Interviewer: A methionine in a target loop lies against several side chains of this nanobody. The target is a Fic-like C-terminal domain-containing protein from Methanoculleus.

Its sequence is: MPEGLPAYLPTKLAEAIRNLGQRSPPGQVQQVITELCSIRAYTADELAVLLRRNKKWVFRSYLSPLLRAGILEYTIAKNPRHPMQAYRTKK

The starting nanobody is: QVKLQESGGGLVQPGGSLRLSCASSVPISRFFAMGWYRQAPGKQRELVAGILNNGATKYADSVKGRFTISRDDAKNTVFLQMNSLTTEDTAVYYCNAVEISGRSQSEYWGQGTQVTVSS

Predicted starting complex, target first:
């Protein structure tokens, strides 16, 4: 596991992140992202680091589907392509 | 009324350093994100460096390792330390802030400060 997982993460979520592999089912990864983004907004860059995955892959495979499903939302809604865009779980 | 004022630009030789400041008329703790953008003649404006209210930072690939963004909430100011400058860094540098309040969002821009890297 990458050292530097935020200390504020619930123990179960931190273990789930540690246990993710490159072959983990997309739904498992999406659930981890949903839980992370319910705590605070995360950028695609931050999620890529935490999940040990490529940023473009994270967006295409996980963020885009979660946004379409209405599970995640943009924090900067007026400019979806904003360079500082972050994602949060919709209440 | 939110106002952002940049300072610290100027003329510098290649390899030199500059420190930009962006002073806010309101507490910067109000902003979700602040950042520095730059625009060179004939080019599109691009993000140089950004900082979120949680302290997370982001840098353009072209400036990583040379530039450092930081914030001082007590001074209501965001800084950009620019080291090892090259002529490719010549541009007008703009401060930006994004405020999120409930369902409202606002984006604020400074007037810009010229940075010229020339021998």
């Amino acid at each position: 596991m990458p050292e530097g997982l935020p200390a504020y993460l619930p123990t179960k979520l931190a273990e789930a992140i540690r246990n993710l592999g490159q072959r983990s089912p997309p739904g498992q990864v999406q659930q981890v992202i949903t839980e992370l983004c319910s705590i605070r907004a995360y950028t695609a860059d931050e999620l890529a680091v935490l999940l040990r995955r490529n940023k473009k892959w994270v967006f295409r495979s996980y963020l885009s589907p979660l946004l379409r499903a209405g599970i995640l939302e943009y924090t900067i809604a007026k400019n979806p392509r904003h360079p500082m865009q972050a994602y949060r779980t919709k209440k | 009324q939110v106002k952002l004022q940049e300072s610290g630009g100027g003329l510098v030789q290649p390899g030199g350093s500059l420190r930009l400041s962006c002073a806010s008329s309101v507490p910067i703790s109000r902003f979700f994100a602040m950042g520095w953008y730059r625009q060179a003649p004939g080019k599109q404006r691009e993000l140089v460096a950004g900082i979120l209210n949680n302290g997370a930072t982001k840098y353009a690939d072209s400036v990583k390792g040379r530039f450092t963004i930081s914030r001082d909430d007590a001074k209501n100011t965001v800084f950009l330390q620019m080291n090892s400058l090259t002529t490719e860094d010549t541009a007008v540098y703009y401060c930006n802030a994004v405020e999120i309040s409930g369902r409202s969002q606002s984006e604020y821009w400074g007037q810009g400060t010229q940075v010229t890297v020339s021998s």

How should we read the comparisons?

Designer: Every structure and every change in binding here is a computational prediction, with nothing measured. Mutations are always in the binder, and numbering runs sequentially along each chain, without an antibody scheme.

Interviewer: What about threonine in place of Gln105 and valine in place of Glu107, in CDR3?

Designer: Gln105 lies along target residues Ile76 to Lys78, making backbone hydrogen bonds, and Glu107 hydrogen-bonds to target His82. The pair is predicted to weaken binding greatly. No reliable pose emerges, perhaps because the shorter side chains cannot reach those partners.

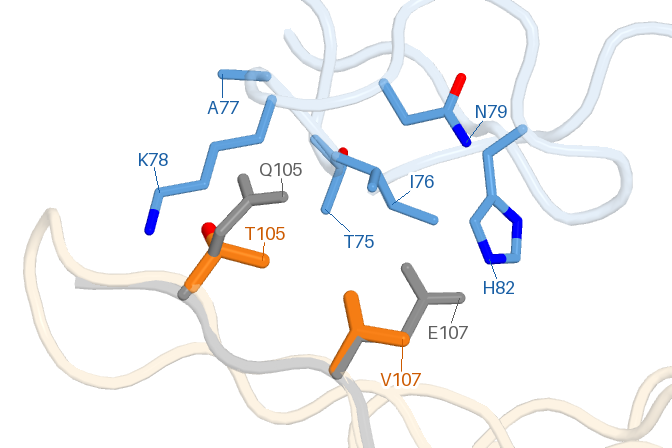
Thr105 and Val107 (orange) and the old side chains (gray), overlaid on the earlier pose near target Ala77, Lys78 and His82 (blue). Only one of the repeated predictions is pictured each time, with dashes for its possible hydrogen bonds; the description keeps to bonds found in a majority of the models.

Interviewer: And tryptophan in place of Lys58, with serine in place of Glu107?

Designer: Lys58, in CDR2, forms a salt bridge with target Asp45, touches Met84 and hydrogen-bonds to the Pro83 backbone. Predicted binding is sharply reduced. The placement is uncertain, and losing either polar anchor could be responsible.

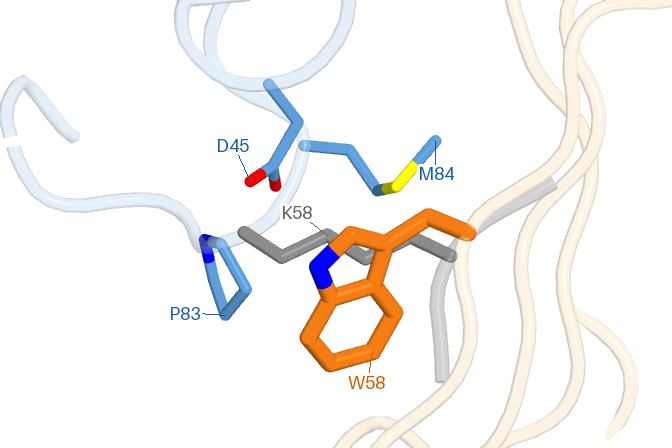
Tryptophan in place of Lys58, near target Asp45, Pro83 and Met84.

Interviewer: What does alanine in place of Val98 do?

Designer: This CDR3 valine rests against target Ile76 and His82. Trimming it is predicted to destabilize the complex severely. No dependable contacts can be assigned, but alanine probably leaves a hydrophobic gap.

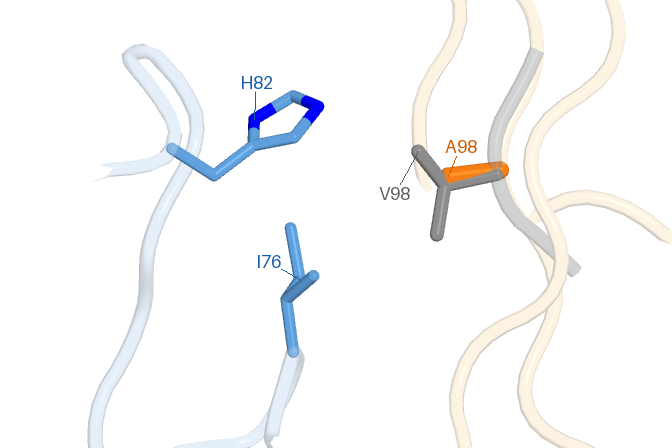
Alanine in place of Val98, overlaid on the earlier pose near target Ile76 and His82.

Interviewer: Methionine in place of Lys58, with histidine in place of Asn96?

Designer: Lys58 pairs with target Asp45, while Asn96 in CDR3 only grazes target His82. Predicted binding is reduced. Methionine cannot make lysine's polar contacts, though without a clear pose histidine is also suspect.

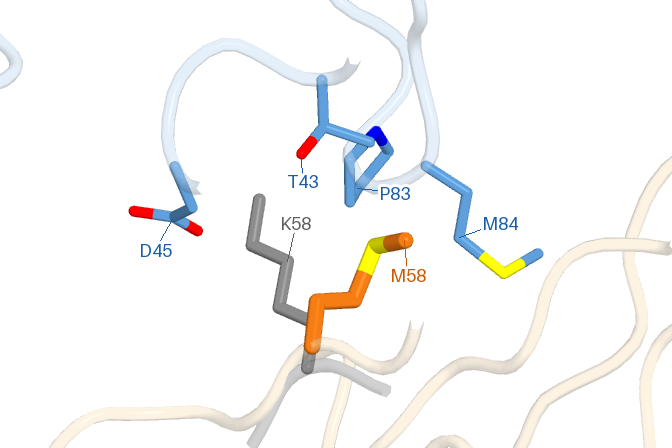
Methionine in place of Lys58, near target Asp45, Pro83 and Met84.

Interviewer: Threonine in place of Phe32, and tryptophan in place of Val98?

Designer: Phe32, in CDR1, covers target Ala41, Thr75, Ile76 and Ala86, sharing Ile76 with Val98. This variant is predicted to weaken binding greatly. Its pose is unresolved; threonine may underfill the patch, or tryptophan may crowd it.

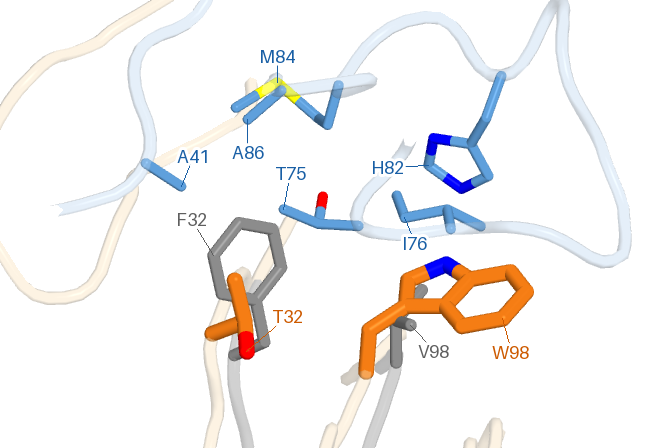
The mutations to Thr32 and Trp98, near target Ala41, Ile76 and His82.

Interviewer: How about serine in place of Asn54?

Designer: That CDR2 asparagine brushes target Arg40, Ala41 and Glu46. Predicted binding is improved, making this the best design so far. Ser54 settles against Arg40, and binder Leu52 gains target Thr43, although binder Ile100 loses target Thr75. The smaller polar side chain may let the loop sit closer.

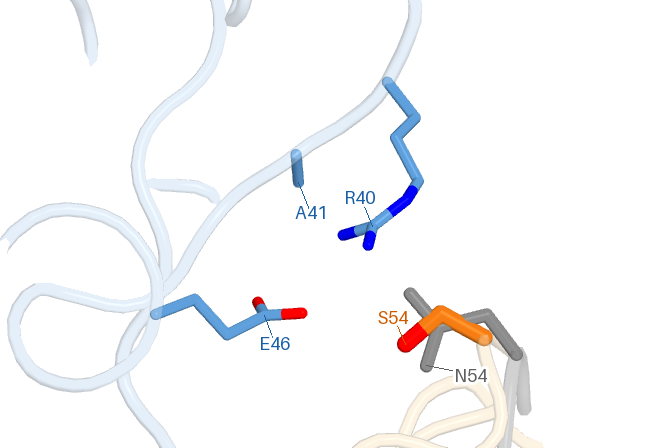
Serine in place of Asn54, near target Arg40, Ala41 and Glu46.

Interviewer: Keeping Ser54, what about threonine in place of Phe32 and histidine in place of Ala56?

Designer: Phe32 covers the target's Ile76 patch, and Ala56 in CDR2 meets target Glu46. Predicted binding is much reduced, with no trustworthy pose. Both Thr32 variants lose the aromatic ring, but neither isolates that loss.

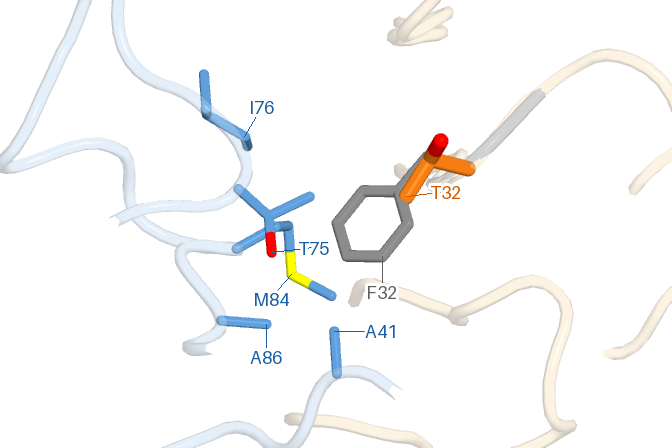
Threonine in place of Phe32, overlaid on the earlier pose near target Ala41, Thr75 and Ile76.

Interviewer: Tryptophan in place of Phe32, with asparagine in place of Leu52?

Designer: Phe32 occupies that same patch, while Leu52 in CDR2 contacts target Thr43 and Met84. Together they are predicted to destabilize the complex badly. The geometry is uncertain; the larger ring may not fit, or asparagine may suit the greasy methionine poorly.

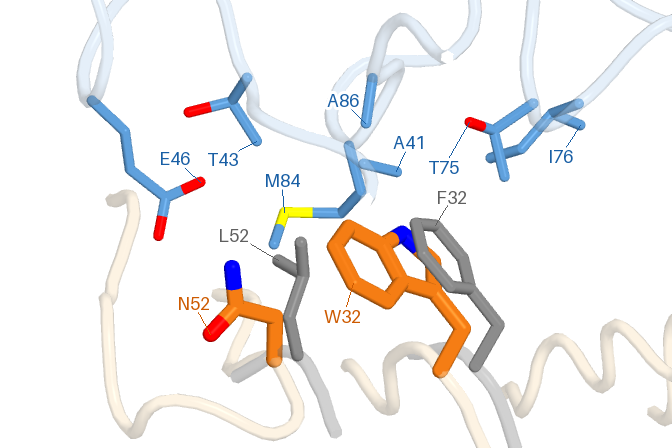
The mutations to Trp32 and Asn52, near target Thr43, Ile76 and Met84.

Interviewer: And serine in place of Ala33?

Designer: Ala33, in CDR1, touches target Met84. Predicted binding is essentially unchanged, so alanine stays. Serine keeps the contact, and its hydroxyl apparently adds little.

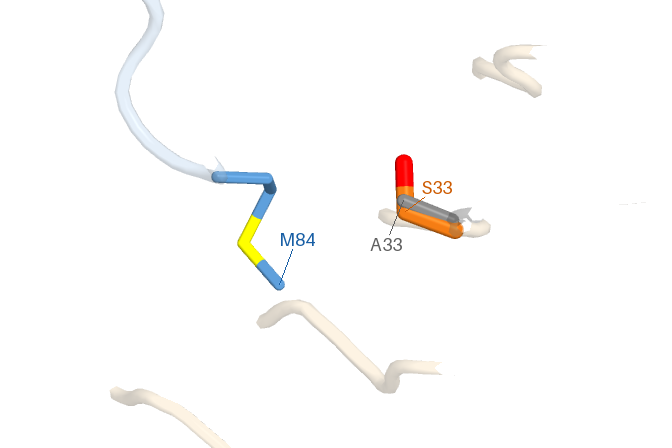
Serine in place of Ala33, beside target Met84.

Interviewer: Methionine in place of Phe32, with aspartate in place of Glu107?

Designer: The originals hold the target's Ile76 patch and His82, respectively. The mutations are predicted to weaken binding severely, leaving no convincing pose. Hydrophobicity and charge are preserved, so shape or reach probably matters.

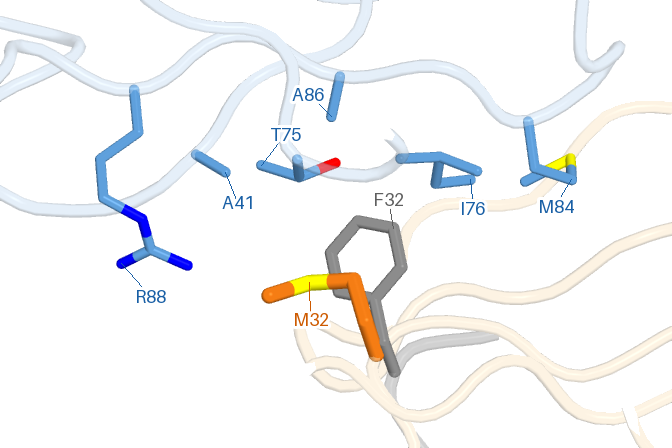
Methionine in place of Phe32, near target Ala41, Thr75 and Ile76.

Interviewer: Serine in place of Ala33, with tyrosine in place of Leu52?

Designer: Both old residues touch target Met84, and leucine also meets Thr43. The pair is predicted to stabilize the complex, and both are carried forward. Those contacts persist, and Tyr52 adds a hydrogen bond to the Met84 backbone. Binder Ile100 regains target Thr75, while binder Lys58 leaves Met84. Since serine alone is neutral, tyrosine likely supplies the gain.

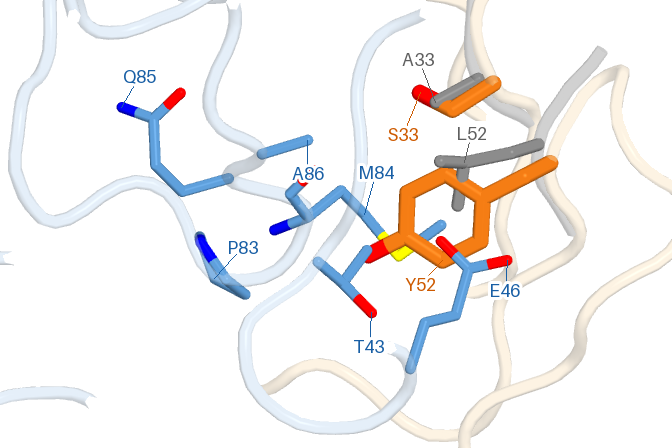
The mutations to Ser33 and Tyr52, near target Thr43 and Met84.

Interviewer: What about methionine in place of Ile51 and proline in place of Ile100?

Designer: Ile51 in CDR2 skims target Met84; Ile100 in CDR3 leans on target Thr75. Predicted binding is greatly reduced against the best design so far. Met51 remains peripheral, Pro100 makes no lasting contact, and binder Gln105 loses packing and a hydrogen bond with target Lys78. Proline may distort CDR3, though it is not tested alone.

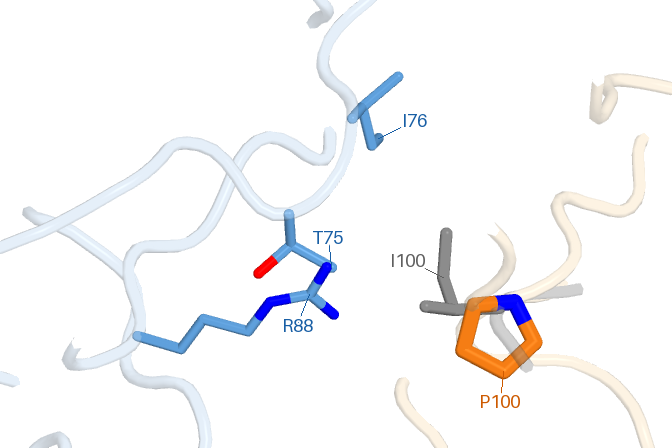
Proline in place of Ile100, near target Thr75 and Ile76.

Interviewer: Glycine in place of Ser54?

Designer: Serine sits against target Arg40. Replacing it is predicted to weaken binding. Glycine holds no steady contact, presumably because it lacks a side chain.

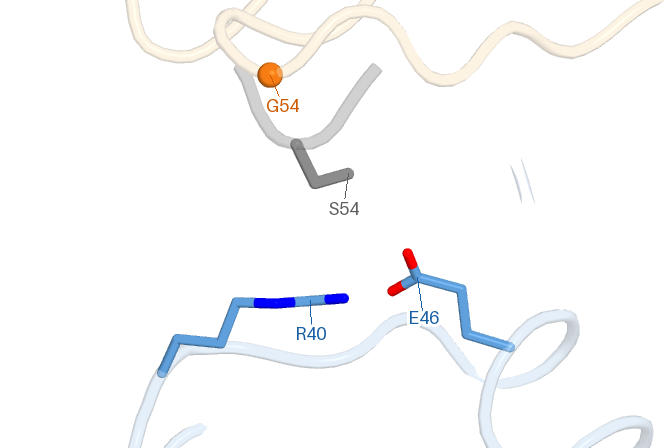
Glycine in place of Ser54, near target Arg40 and Glu46.

Interviewer: And asparagine back in place of Ser54?

Designer: Starting from that same Arg40 contact, predicted binding is reduced. Asparagine only brushes target Arg40 and Glu46, suggesting that serine's intermediate size fits better.

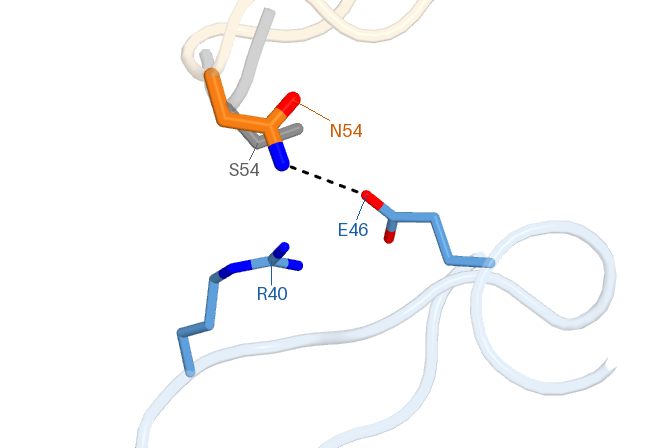
Asparagine in place of Ser54, near target Arg40 and Glu46.

Interviewer: Leucine in place of Gly50, with valine in place of Tyr52?

Designer: Gly50 in CDR2 scarcely reaches target Met84, which Tyr52 both touches and hydrogen-bonds. The variant is predicted to destabilize the complex greatly. Its placement is unclear, but valine lacks the hydroxyl, and leucine may crowd the methionine.

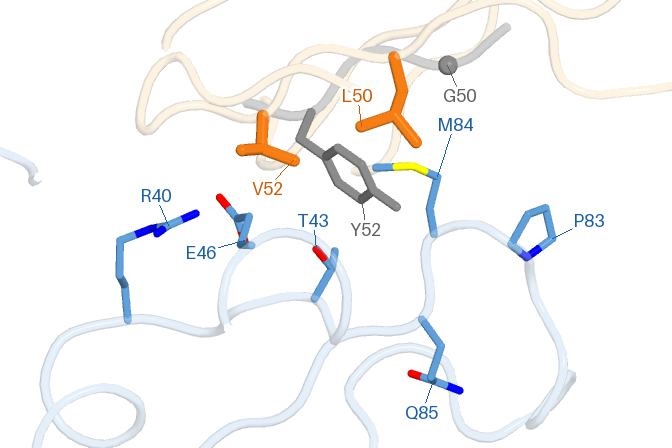
The mutations to Leu50 and Val52, near target Thr43, Pro83 and Met84.

Interviewer: What does asparagine in place of Arg103 do?

Designer: This CDR3 arginine has no consistent target partner. Predicted binding is about the same, and arginine stays. Asparagine finds no partner either, which probably explains the indifference.

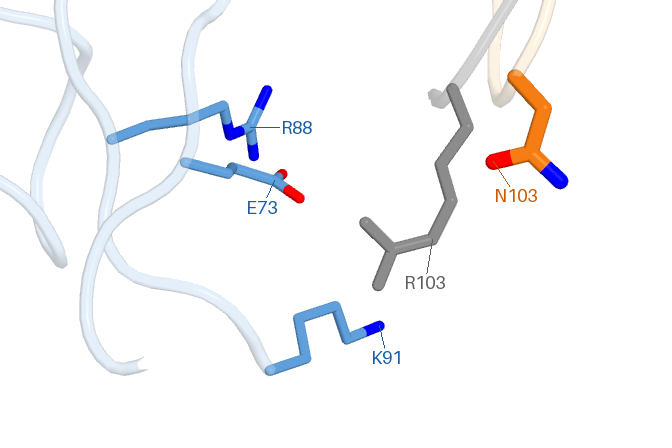
Asparagine in place of Arg103, with target Glu73, Arg88 and Lys91.

Interviewer: Methionine in place of Ala56, and arginine in place of Lys58?

Designer: Ala56 touches target Glu46, and Lys58 now just hydrogen-bonds to the target's Pro83 backbone. The pair is predicted to weaken binding. Both contacts survive, and Arg58 adds target Met84 and a salt bridge to Asp45, but approaches the target's positive Lys55. Repulsion may contribute, though the contacts do not clearly explain the result.

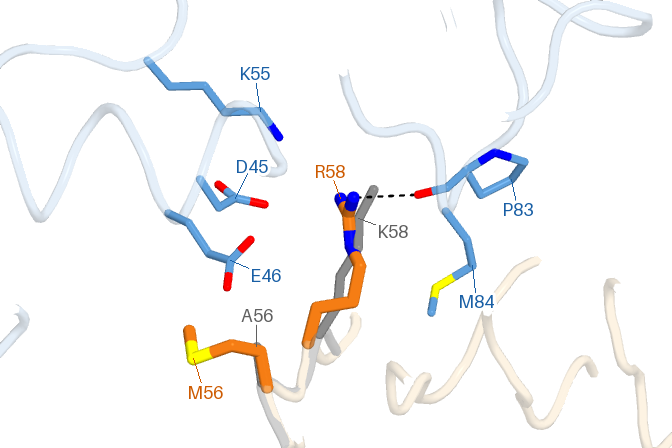
The mutations to Met56 and Arg58, near target Asp45, Glu46 and Lys55.

Interviewer: Arginine in place of Gly50, with tyrosine in place of Val98?

Designer: Gly50 lies at the edge of target Met84, and Val98 rests on target Ile76. Predicted binding is sharply reduced. No credible pose results; either bulky replacement could hold the surfaces apart.

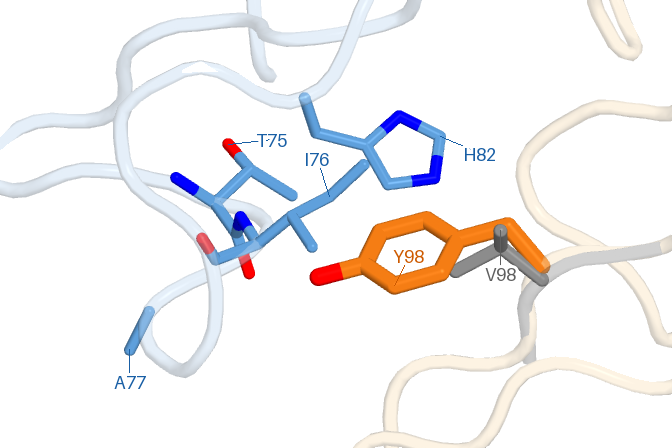
Tyrosine in place of Val98, overlaid on the earlier pose near target Ile76 and His82.

Interviewer: Valine in place of Phe32, with threonine in place of Ser54?

Designer: Phe32 covers target Ala41, Thr75 and Ile76, and Ser54 meets target Arg40. These mutations are predicted to destabilize the complex severely. The pose is uncertain, and either the missing ring or the added methyl could be the cause.

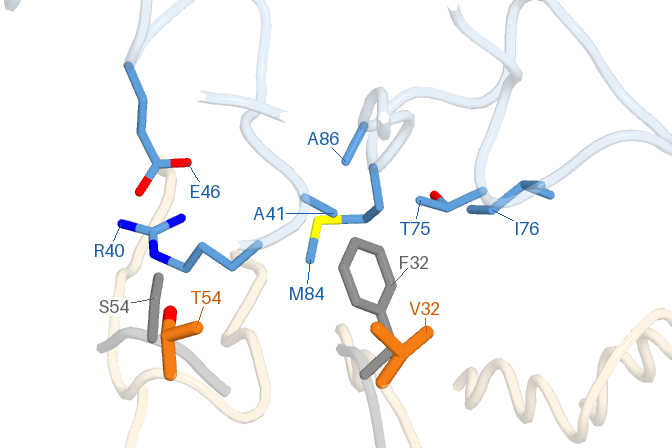
The mutations to Val32 and Thr54, near target Arg40, Ala41 and Ile76.

Interviewer: Which design comes out best overall?

Designer: The one carrying Ser33, Tyr52 and Ser54. Its predicted binding is greatly improved over the start, with moderate confidence in the modelled interface.

Its sequence is: QVKLQESGGGLVQPGGSLRLSCASSVPISRFFSMGWYRQAPGKQRELVAGIYNSGATKYADSVKGRFTISRDDAKNTVFLQMNSLTTEDTAVYYCNAVEISGRSQSEYWGQGTQVTVSS

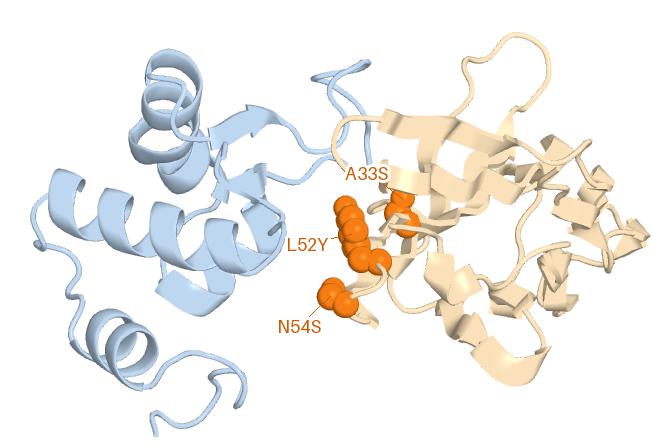
The final complex, with the target pale blue, the binder pale orange and the mutated side chains as orange spheres.

Interviewer: So what does this target want from a binder?

Designer: The predictions favor surrounding target Pro83 and Met84 with the binder's framework Tyr37 and Leu47, a small residue at 33, and Tyr52 and Lys58 hydrogen-bonding to the target backbone. Serine at 54 suits target Arg40 better than glycine or asparagine. Around target Thr75 and Ile76, they favor the binder's hydrophobic Phe32, Val98 and Ile100, with the long, polar Gln105 and Glu107 reaching the target's backbone and His82, respectively.

They argue against shrinking Val98. Less certainly, because the mutations come in pairs, they also discourage replacing Phe32 or Lys58, shortening 105 or 107, adding bulk at 50 or 98, and putting proline at 100.